# Reading a minibinder's interface with a HotDog domain

The surface this binder covers is a stretch of beta strands and neighbouring loops on a bacterial HotDog ACOT-type domain-containing protein. It mixes hydrophobic side chains with charged ones and exposed backbone.

Target sequence: MNRQEPTLRVMPMPRDTNRYGTVFGGVILSYLDIAGALEARKTAPLNYVTVAMNKVEFHQPVFVGDQVSFYTKTIRKGKTSITIEVIVEASRYDNPEEIVQVTSAEIIYVAVDENREPVVIGG

Starting minibinder, 93 residues: GEMTPAELARRAKELAYELANAGWGEFQMIGFEMYEILEKLKDTEELKREAEAHGMDAEDDDFAAGEIYKAQKDQANYEKFLAFIKALEKALQ

Backbone model:
Amino acid sequence: MNRQEPTLRVMPMPRDTNRYGTVFGGVILSYLDIAGALEARKTAPLNYVTVAMNKVEFHQPVFVGDQVSFYTKTIRKGKTSITIEVIVEASRYDNPEEIVQVTSAEIIYVAVDENREPVVIGG
Amino acid sequence: GEMTPAELARRAKELAYELANAGWGEFQMIGFEMYEILEKLKDTEELKREAEAHGMDAEDDDFAAGEIYKAQKDQANYEKFLAFIKALEKALQ
Repeated sequence: MNRQEPTLRVMPMPRDTNRYGTVFGGVILSYLDIAGALEARKTAPLNYVTVAMNKVEFHQPVFVGDQVSFYTKTIRKGKTSITIEVIVEASRYDNPEEIVQVTSAEIIYVAVDENREPVVIGG
Repeated sequence: GEMTPAELARRAKELAYELANAGWGEFQMIGFEMYEILEKLKDTEELKREAEAHGMDAEDDDFAAGEIYKAQKDQANYEKFLAFIKALEKALQ
């Protein structure tokens, strides 16, 4: 793998799961969005609001105890907007060498000020 | 495949109406397809003219992301955006 360090790594707890131990997709989506915003902040430490996200398909389930890693990359930067690619992988609790891709997304953010007006990202 | 400017504008109009009926959680996915369409059309004379007619700056390199953000923010901006999209679709017929 050419990724050395994920932007975010979590181990889901039972409260993040249904009664069968499967992590709710909405929980993964919230971490995905957080990871993308953290990547955007590497370019400039601003507040980012999610404007758009491509269709997200979950290809593999995530179970309690899995180590979930979010790999992020800036793929476009505009004046006030930035687009982040996020790739989500899970390492299985019972077999950590089993690494699966859970999902991926492209997320468009706009940087905003305290009045939620767009600001120049800079650089 | 490749869509013509007229086909892209018709699709943008469909998406703009879907925004009115979508739950807020679905808005982001519809917005992404809208973003892609506006980026493909951003250099057309029709888009530049209709954007100006609706008080928008099509020469802003963030035009698409910015206008989609504003349309998410409040109803008045959504209605302005919808009017722009409808005019654009008519212009590209």

Every structure and binding outcome here is computed, and none has been measured. Each candidate is made from, and compared with, the best design so far, called the reference. Mutations always refer to the binder.

## 1. Q28F

Problem: Gln28, in binder helix 2, rests against target Ala52 and shares a backbone hydrogen bond with Met53. Does Q28F weaken the interaction?

Solution: No, the predicted interaction tightens, and this candidate becomes the reference. Phe28 keeps the hydrogen bond and covers the target strand from Thr50 to Met53, so its ring probably buries more surface.

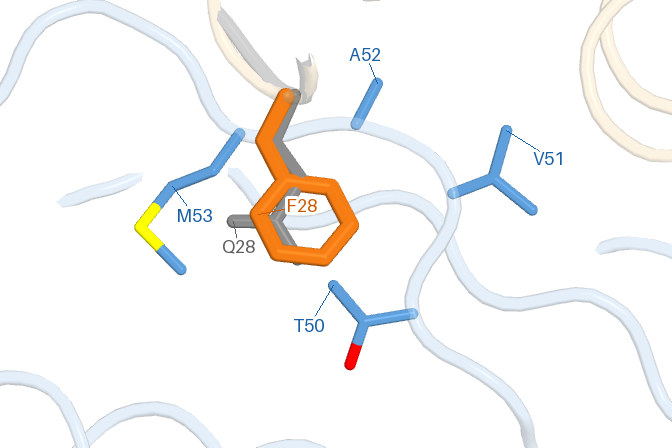
Q28F beside target Thr50 to Met53, with the old side chain gray, the new one orange and target residues blue. Here and below, any dashes link polar atoms that lie close in one sampled model; the text goes by what most predictions agree on, which may be fewer bonds.

## 2. Y69D+Q72I

Problem: In binder helix 4, Tyr69 contacts target Val49, Val51, Val110, Val112 and Pro118 and hydrogen-bonds to the Arg116 backbone. Binder Gln72 touches target Val51 and bonds to its backbone. Is Y69D+Q72I a gain, a loss or neutral for binding?

Solution: A large predicted loss. Neither new residue can be placed reliably. Losing hydrophobic cover and hydrogen bonds is a plausible cause, but the two mutations' effects cannot be separated.

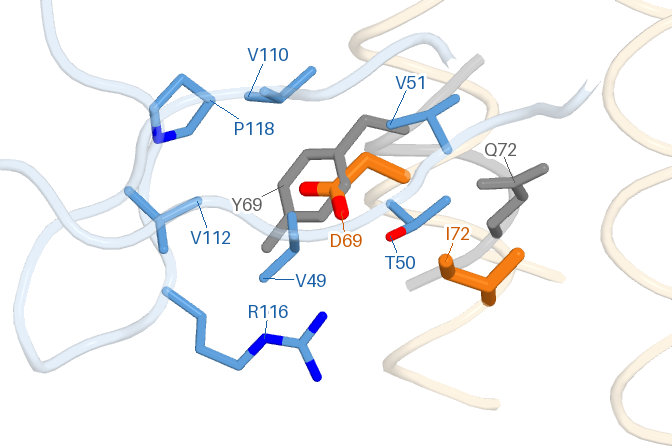
Y69D+Q72I with target residues including Val49, Val51, Val110 and Arg116.

## 3. D61E+K70R

Problem: Binder loop residue Asp61 grazes target Gly78 and Lys79, while Lys70, in binder helix 4, has no steady contact. Would you expect D61E+K70R to destabilise the complex?

Solution: No, the modelled complex is stabilised, and both mutations are kept. Glu61 settles against target Gly78 and Lys79, bonding to the latter's backbone, while binder Arg70 brushes target Pro118. Glutamate's longer reach may help, though either mutation could be responsible.

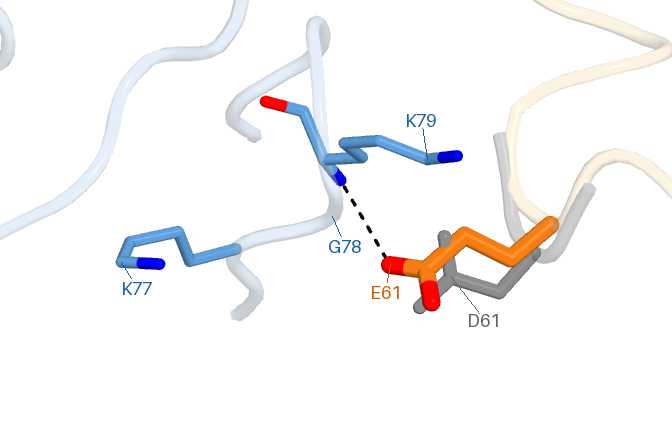
D61E with target Lys77, Gly78 and Lys79.

## 4. D62H

Problem: Binder loop residue Asp62 nestles against target Gly78 to Thr80. It hydrogen-bonds to the Lys79 and Thr80 backbones and the Thr80 and Ser81 side chains, and forms a salt bridge with Arg76. Is the D62H candidate a weaker or stronger partner?

Solution: Far weaker, the prediction suggests, with no dependable position for His62. Histidine probably cannot replace a compact carboxylate that accepts several hydrogen bonds at once.

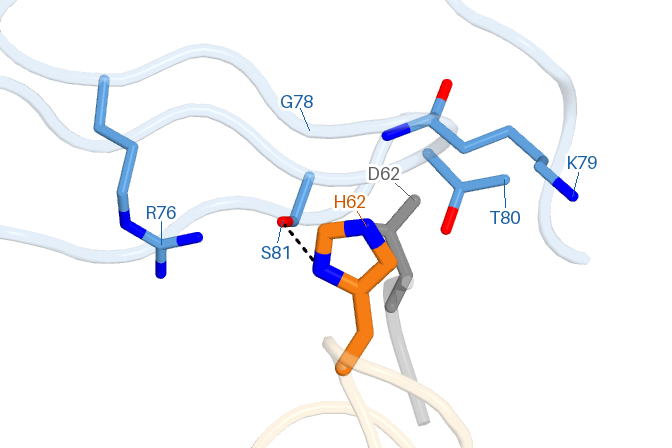
D62H with target Arg76 and Gly78 to Ser81.

## 5. F32L

Problem: Phe32, in binder helix 2, lies across target Ala52, Met53, Asn54, Glu106 and Ile108. Does F32L weaken the interaction?

Solution: Yes, the predicted interaction weakens greatly. Leu32 no longer reaches target Glu106 or Ile108, and binder Glu61 and Asp62 lose some of their hold on the target loop. The ring appears to span two strands where leucine covers one.

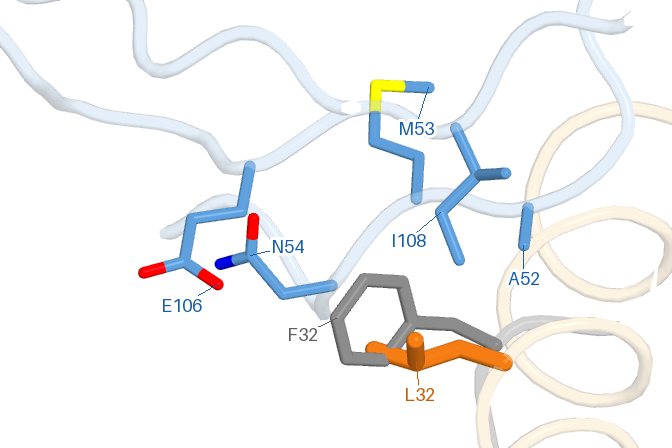
F32L with target Ala52 to Asn54, Glu106 and Ile108.

## 6. D62Y

Problem: The reference retains Asp62, with its bonds to target Arg76 and Lys79 to Ser81. Would you label D62Y a gain, a loss or neutral?

Solution: A large computed loss. The placement of Tyr62 is uncertain, but a bulky, neutral ring seems ill suited to this snug polar site.

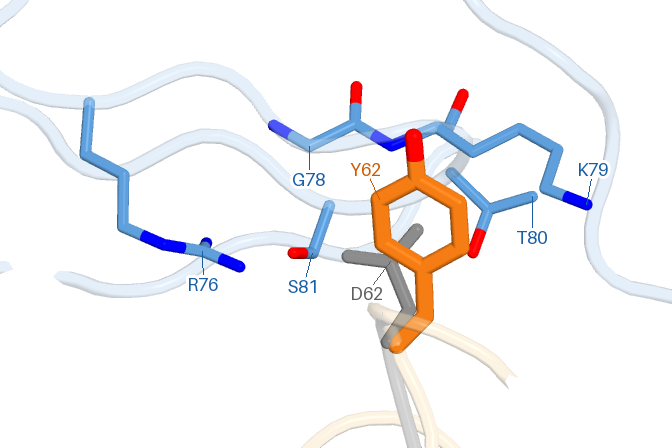
D62Y laid onto the reference's pose, with target Arg76 and Gly78 to Ser81.

## 7. A65Y

Problem: Ala65, in binder helix 4, lightly touches target Val51, Ser81, Ile108 and Val110. Would you expect A65Y to destabilise the complex?

Solution: Yes, severe destabilisation is predicted. No reliable arrangement emerges for Tyr65. Alanine's light contacts may mark a narrow space with no room for a ring.

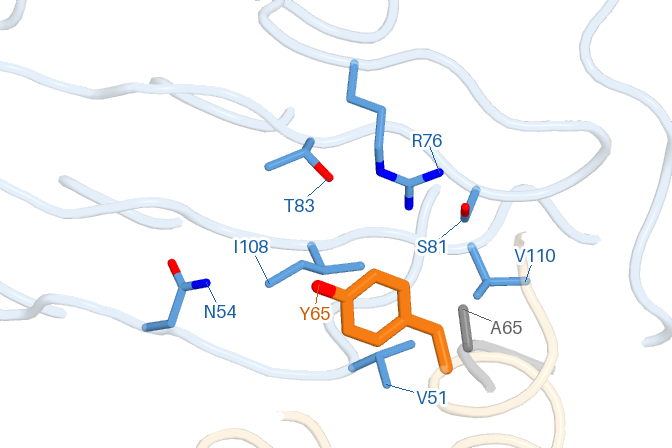
A65Y with target residues including Val51, Ser81, Ile108 and Val110.

## 8. F27K

Problem: Phe27, in binder helix 2, makes no lasting contact with the target. Is the F27K candidate a weaker or stronger partner?

Solution: Stronger, by prediction, and it becomes the reference. Lys27 only skims target Val51, so contacts do not explain the gain. A polar residue may simply suit this peripheral position better.

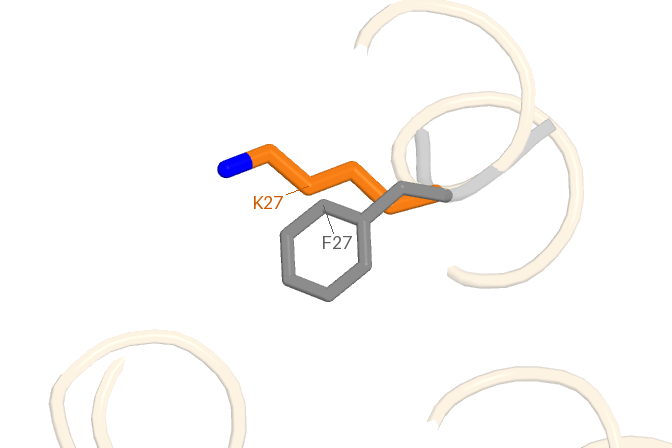
F27K, with no target residue close enough to be drawn.

## 9. E61Q+Q72A

Problem: Binder Glu61 now rests on target Gly78, and binder Gln72 hydrogen-bonds to the target's Val51 backbone. Does E61Q+Q72A weaken the interaction?

Solution: Yes, it weakens the modelled interaction. Gln61 still meets target Gly78, and binder Asp62 gains a bond to the target's Ser81 backbone, but Ala72 loses contact. The missing Val51 bond may be the cost, although the charge removed at position 61 could also matter.

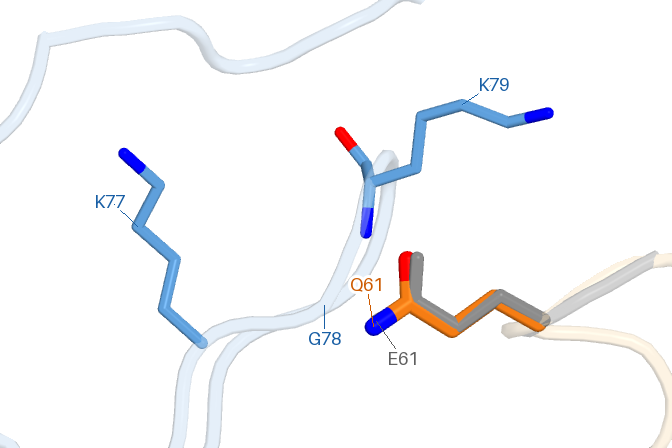
E61Q with target Lys77, Gly78 and Lys79.

## 10. M29Y

Problem: Met29, in binder helix 2, leans on target Lys55. Is M29Y a gain, a loss or neutral for binding?

Solution: Roughly neutral in the prediction, so Met29 stays. Tyr29 touches target Met53 and Asn54 as well as Lys55, a reminder that wider contact need not make a better design.

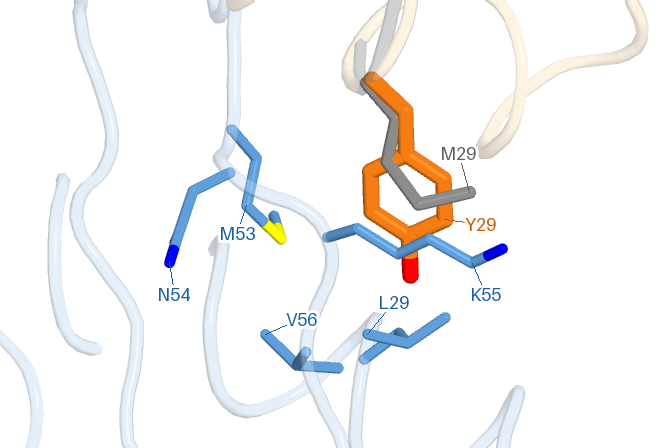
M29Y with target Leu29 and Met53 to Val56.

## 11. Y69A

Problem: Binder Tyr69 covers the target's valine cluster and Pro118 while bonding to the Arg116 backbone. Would you expect Y69A to destabilise the complex?

Solution: Yes, the modelled complex is greatly destabilised. Ala69 reaches only target Val110, and the binder loop loses packing against target Gly78 and Thr80. New contacts elsewhere, including a salt bridge from binder Arg70 to target Glu117, apparently cannot make up for uncovering the hydrophobic patch.

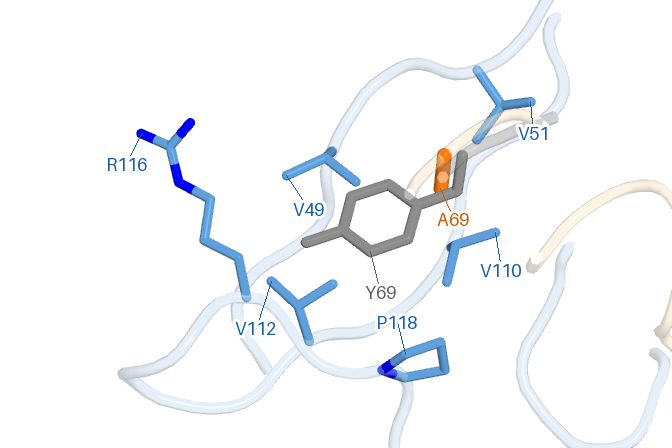
Y69A with target Val49, Val51, Val110, Val112, Arg116 and Pro118.

## 12. F32S

Problem: Binder Phe32 still links target Ala52 to Asn54 with Glu106 and Ile108. Is the F32S candidate a weaker or stronger partner?

Solution: Weaker, as computed. Ser32 touches only target Asn54, hydrogen-bonding to it, while binder Met29 picks up target Met53. As with leucine, losing the span across strands probably hurts, though contacts do not explain why serine's setback is milder.

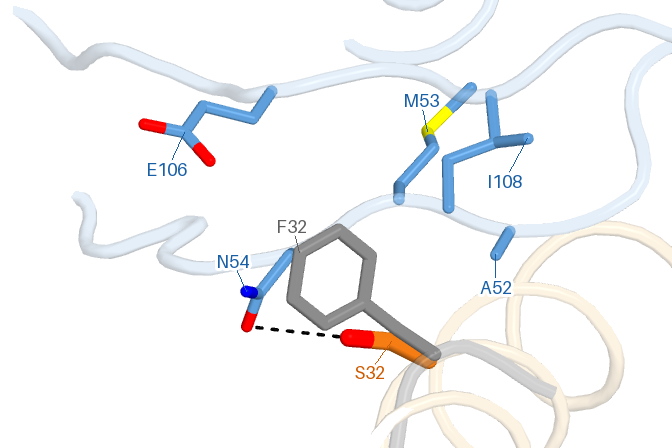
F32S with target Ala52 to Asn54, Glu106 and Ile108.

## 13. A12L+W24F

Problem: Ala12, in binder helix 1, has no steady target contact, and Trp24, in helix 2, touches target Leu29. Does A12L+W24F weaken the interaction?

Solution: No, the predicted interaction is essentially unaffected, and the reference stands. Neither new residue engages the target consistently, which suggests that the Leu29 contact contributes little.

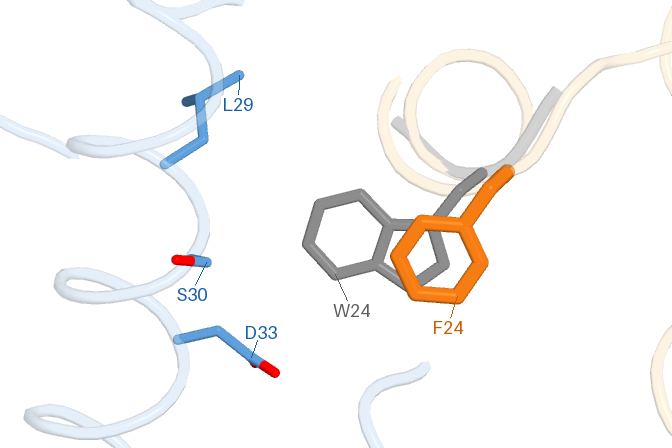
W24F with target Leu29, Ser30 and Asp33.

## 14. F28S+A65T

Problem: Binder Phe28 covers target Thr50 to Met53, while binder Ala65 just reaches target Val51, Ser81, Ile108 and Val110. Would you label F28S+A65T a gain, a loss or neutral?

Solution: A predicted loss. Ser28 keeps the backbone bond but gives up target Thr50 and Val51. Binder Thr65 presses on target Ser81 and Ile108, and binder Asp62 loses packing against target Thr80. The missing ring, crowding near the loop, or both may be responsible.

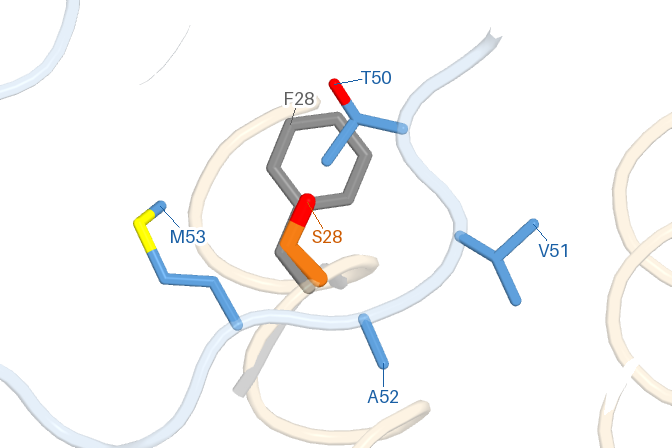
F28S with target Thr50 to Met53.

## 15. K27R

Problem: Binder Lys27 makes only glancing contact with target Val51. Would you expect K27R to destabilise the complex?

Solution: No, computed stability stays about the same, and Lys27 is retained. Arg27 has no steady target contact, consistent with a position where polarity matters more than a particular partner.

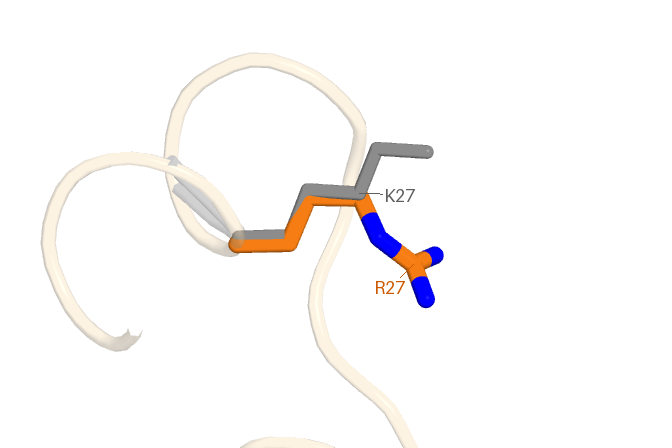
K27R, with no target residue near enough to show.

## 16. D62L

Problem: Binder Asp62 sits against target Gly78 to Thr80 and hydrogen-bonds to Lys79, Thr80 and Ser81. Is the D62L candidate a weaker or stronger partner?

Solution: Much weaker, according to the prediction, and Leu62 cannot be placed with confidence. Leucine branches like aspartate but its side chain accepts no hydrogen bonds. Together with histidine and tyrosine, it points to a need for the carboxylate.

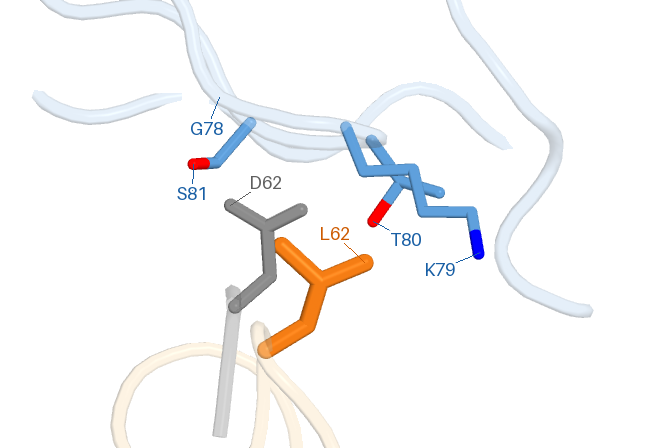
D62L with target Gly78 to Ser81.

## 17. Y35E+K73Y

Problem: Tyr35, in binder helix 2, rests on target Ile108, and Lys73, in binder helix 4, forms a salt bridge with target Glu117. Does Y35E+K73Y weaken the interaction?

Solution: Yes, predicted binding falls sharply. Glu35 keeps target Ile108 and pairs with Arg76, while Tyr73 trades target Glu117 for Val49 and a bond to the Thr50 backbone. Binder Gln72 gains packing against target Val51, but binder Asp62 loses its bond to the target's Thr80 side chain. The lost interactions may outweigh the new ones, though neither mutation can be singled out.

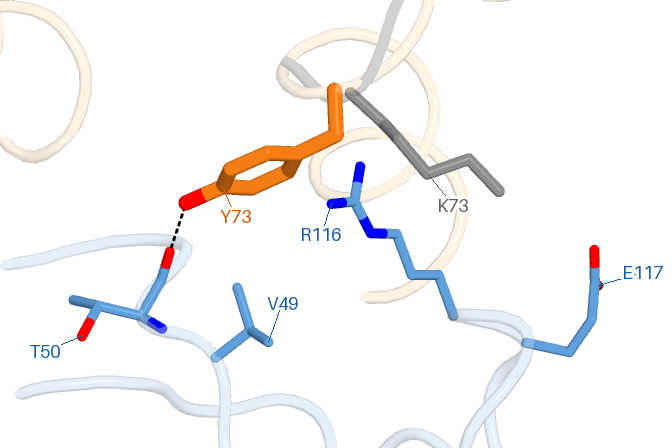
K73Y with target Val49, Thr50, Arg116 and Glu117.

## 18. F28T

Problem: Binder Phe28 lies along target Thr50 to Met53, with a backbone bond to Met53. Is F28T a gain, a loss or neutral for binding?

Solution: A modelled loss. Thr28 keeps the bond but lets go of target Thr50 and Val51, although binder Trp24 now reaches Thr50. Like glutamine and serine, threonine seems to cover too little of the strand.

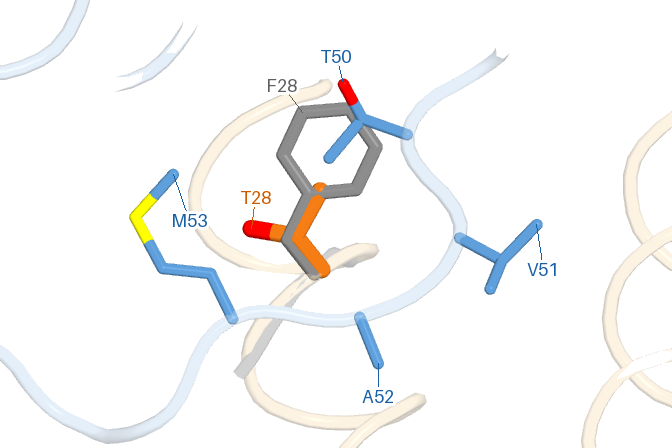
F28T with target Thr50 to Met53.

## The best design and what the target wants

Candidate 8, carrying F27K+Q28F+D61E+K70R, is the best overall. It is predicted to bind far better than the start, with a confidently modelled interface.

Its sequence: GEMTPAELARRAKELAYELANAGWGEKFMIGFEMYEILEKLKDTEELKREAEAHGMDAEDEDFAAGEIYRAQKDQANYEKFLAFIKALEKALQ

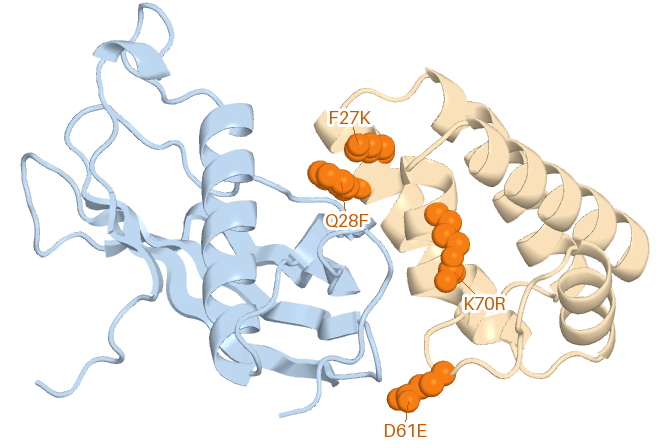
The whole final complex, with the target pale blue, the binder pale orange and side chains that differ from the start as orange spheres.

The predictions favor a binder built around three aromatic residues and one aspartate. Phe28 covers the target strand from Thr50 to Met53, Phe32 reaches from that strand to target Glu106 and Ile108, and Tyr69 covers the target's valine cluster while bonding to the Arg116 backbone. Binder Asp62 supplies a compact hydrogen-bond acceptor for target Lys79 to Ser81.

Around these anchors, the predictions favor a small residue at binder position 65 and lysine or arginine at 27. They also support keeping the binder's Tyr35, Glu61, Arg70, Gln72 and Lys73, though that evidence comes only from paired mutations. Binder positions 12, 24 and 29 appear more tolerant. The changes they discourage are shrinking the aromatic anchors, replacing Asp62 and putting a bulky side chain at position 65.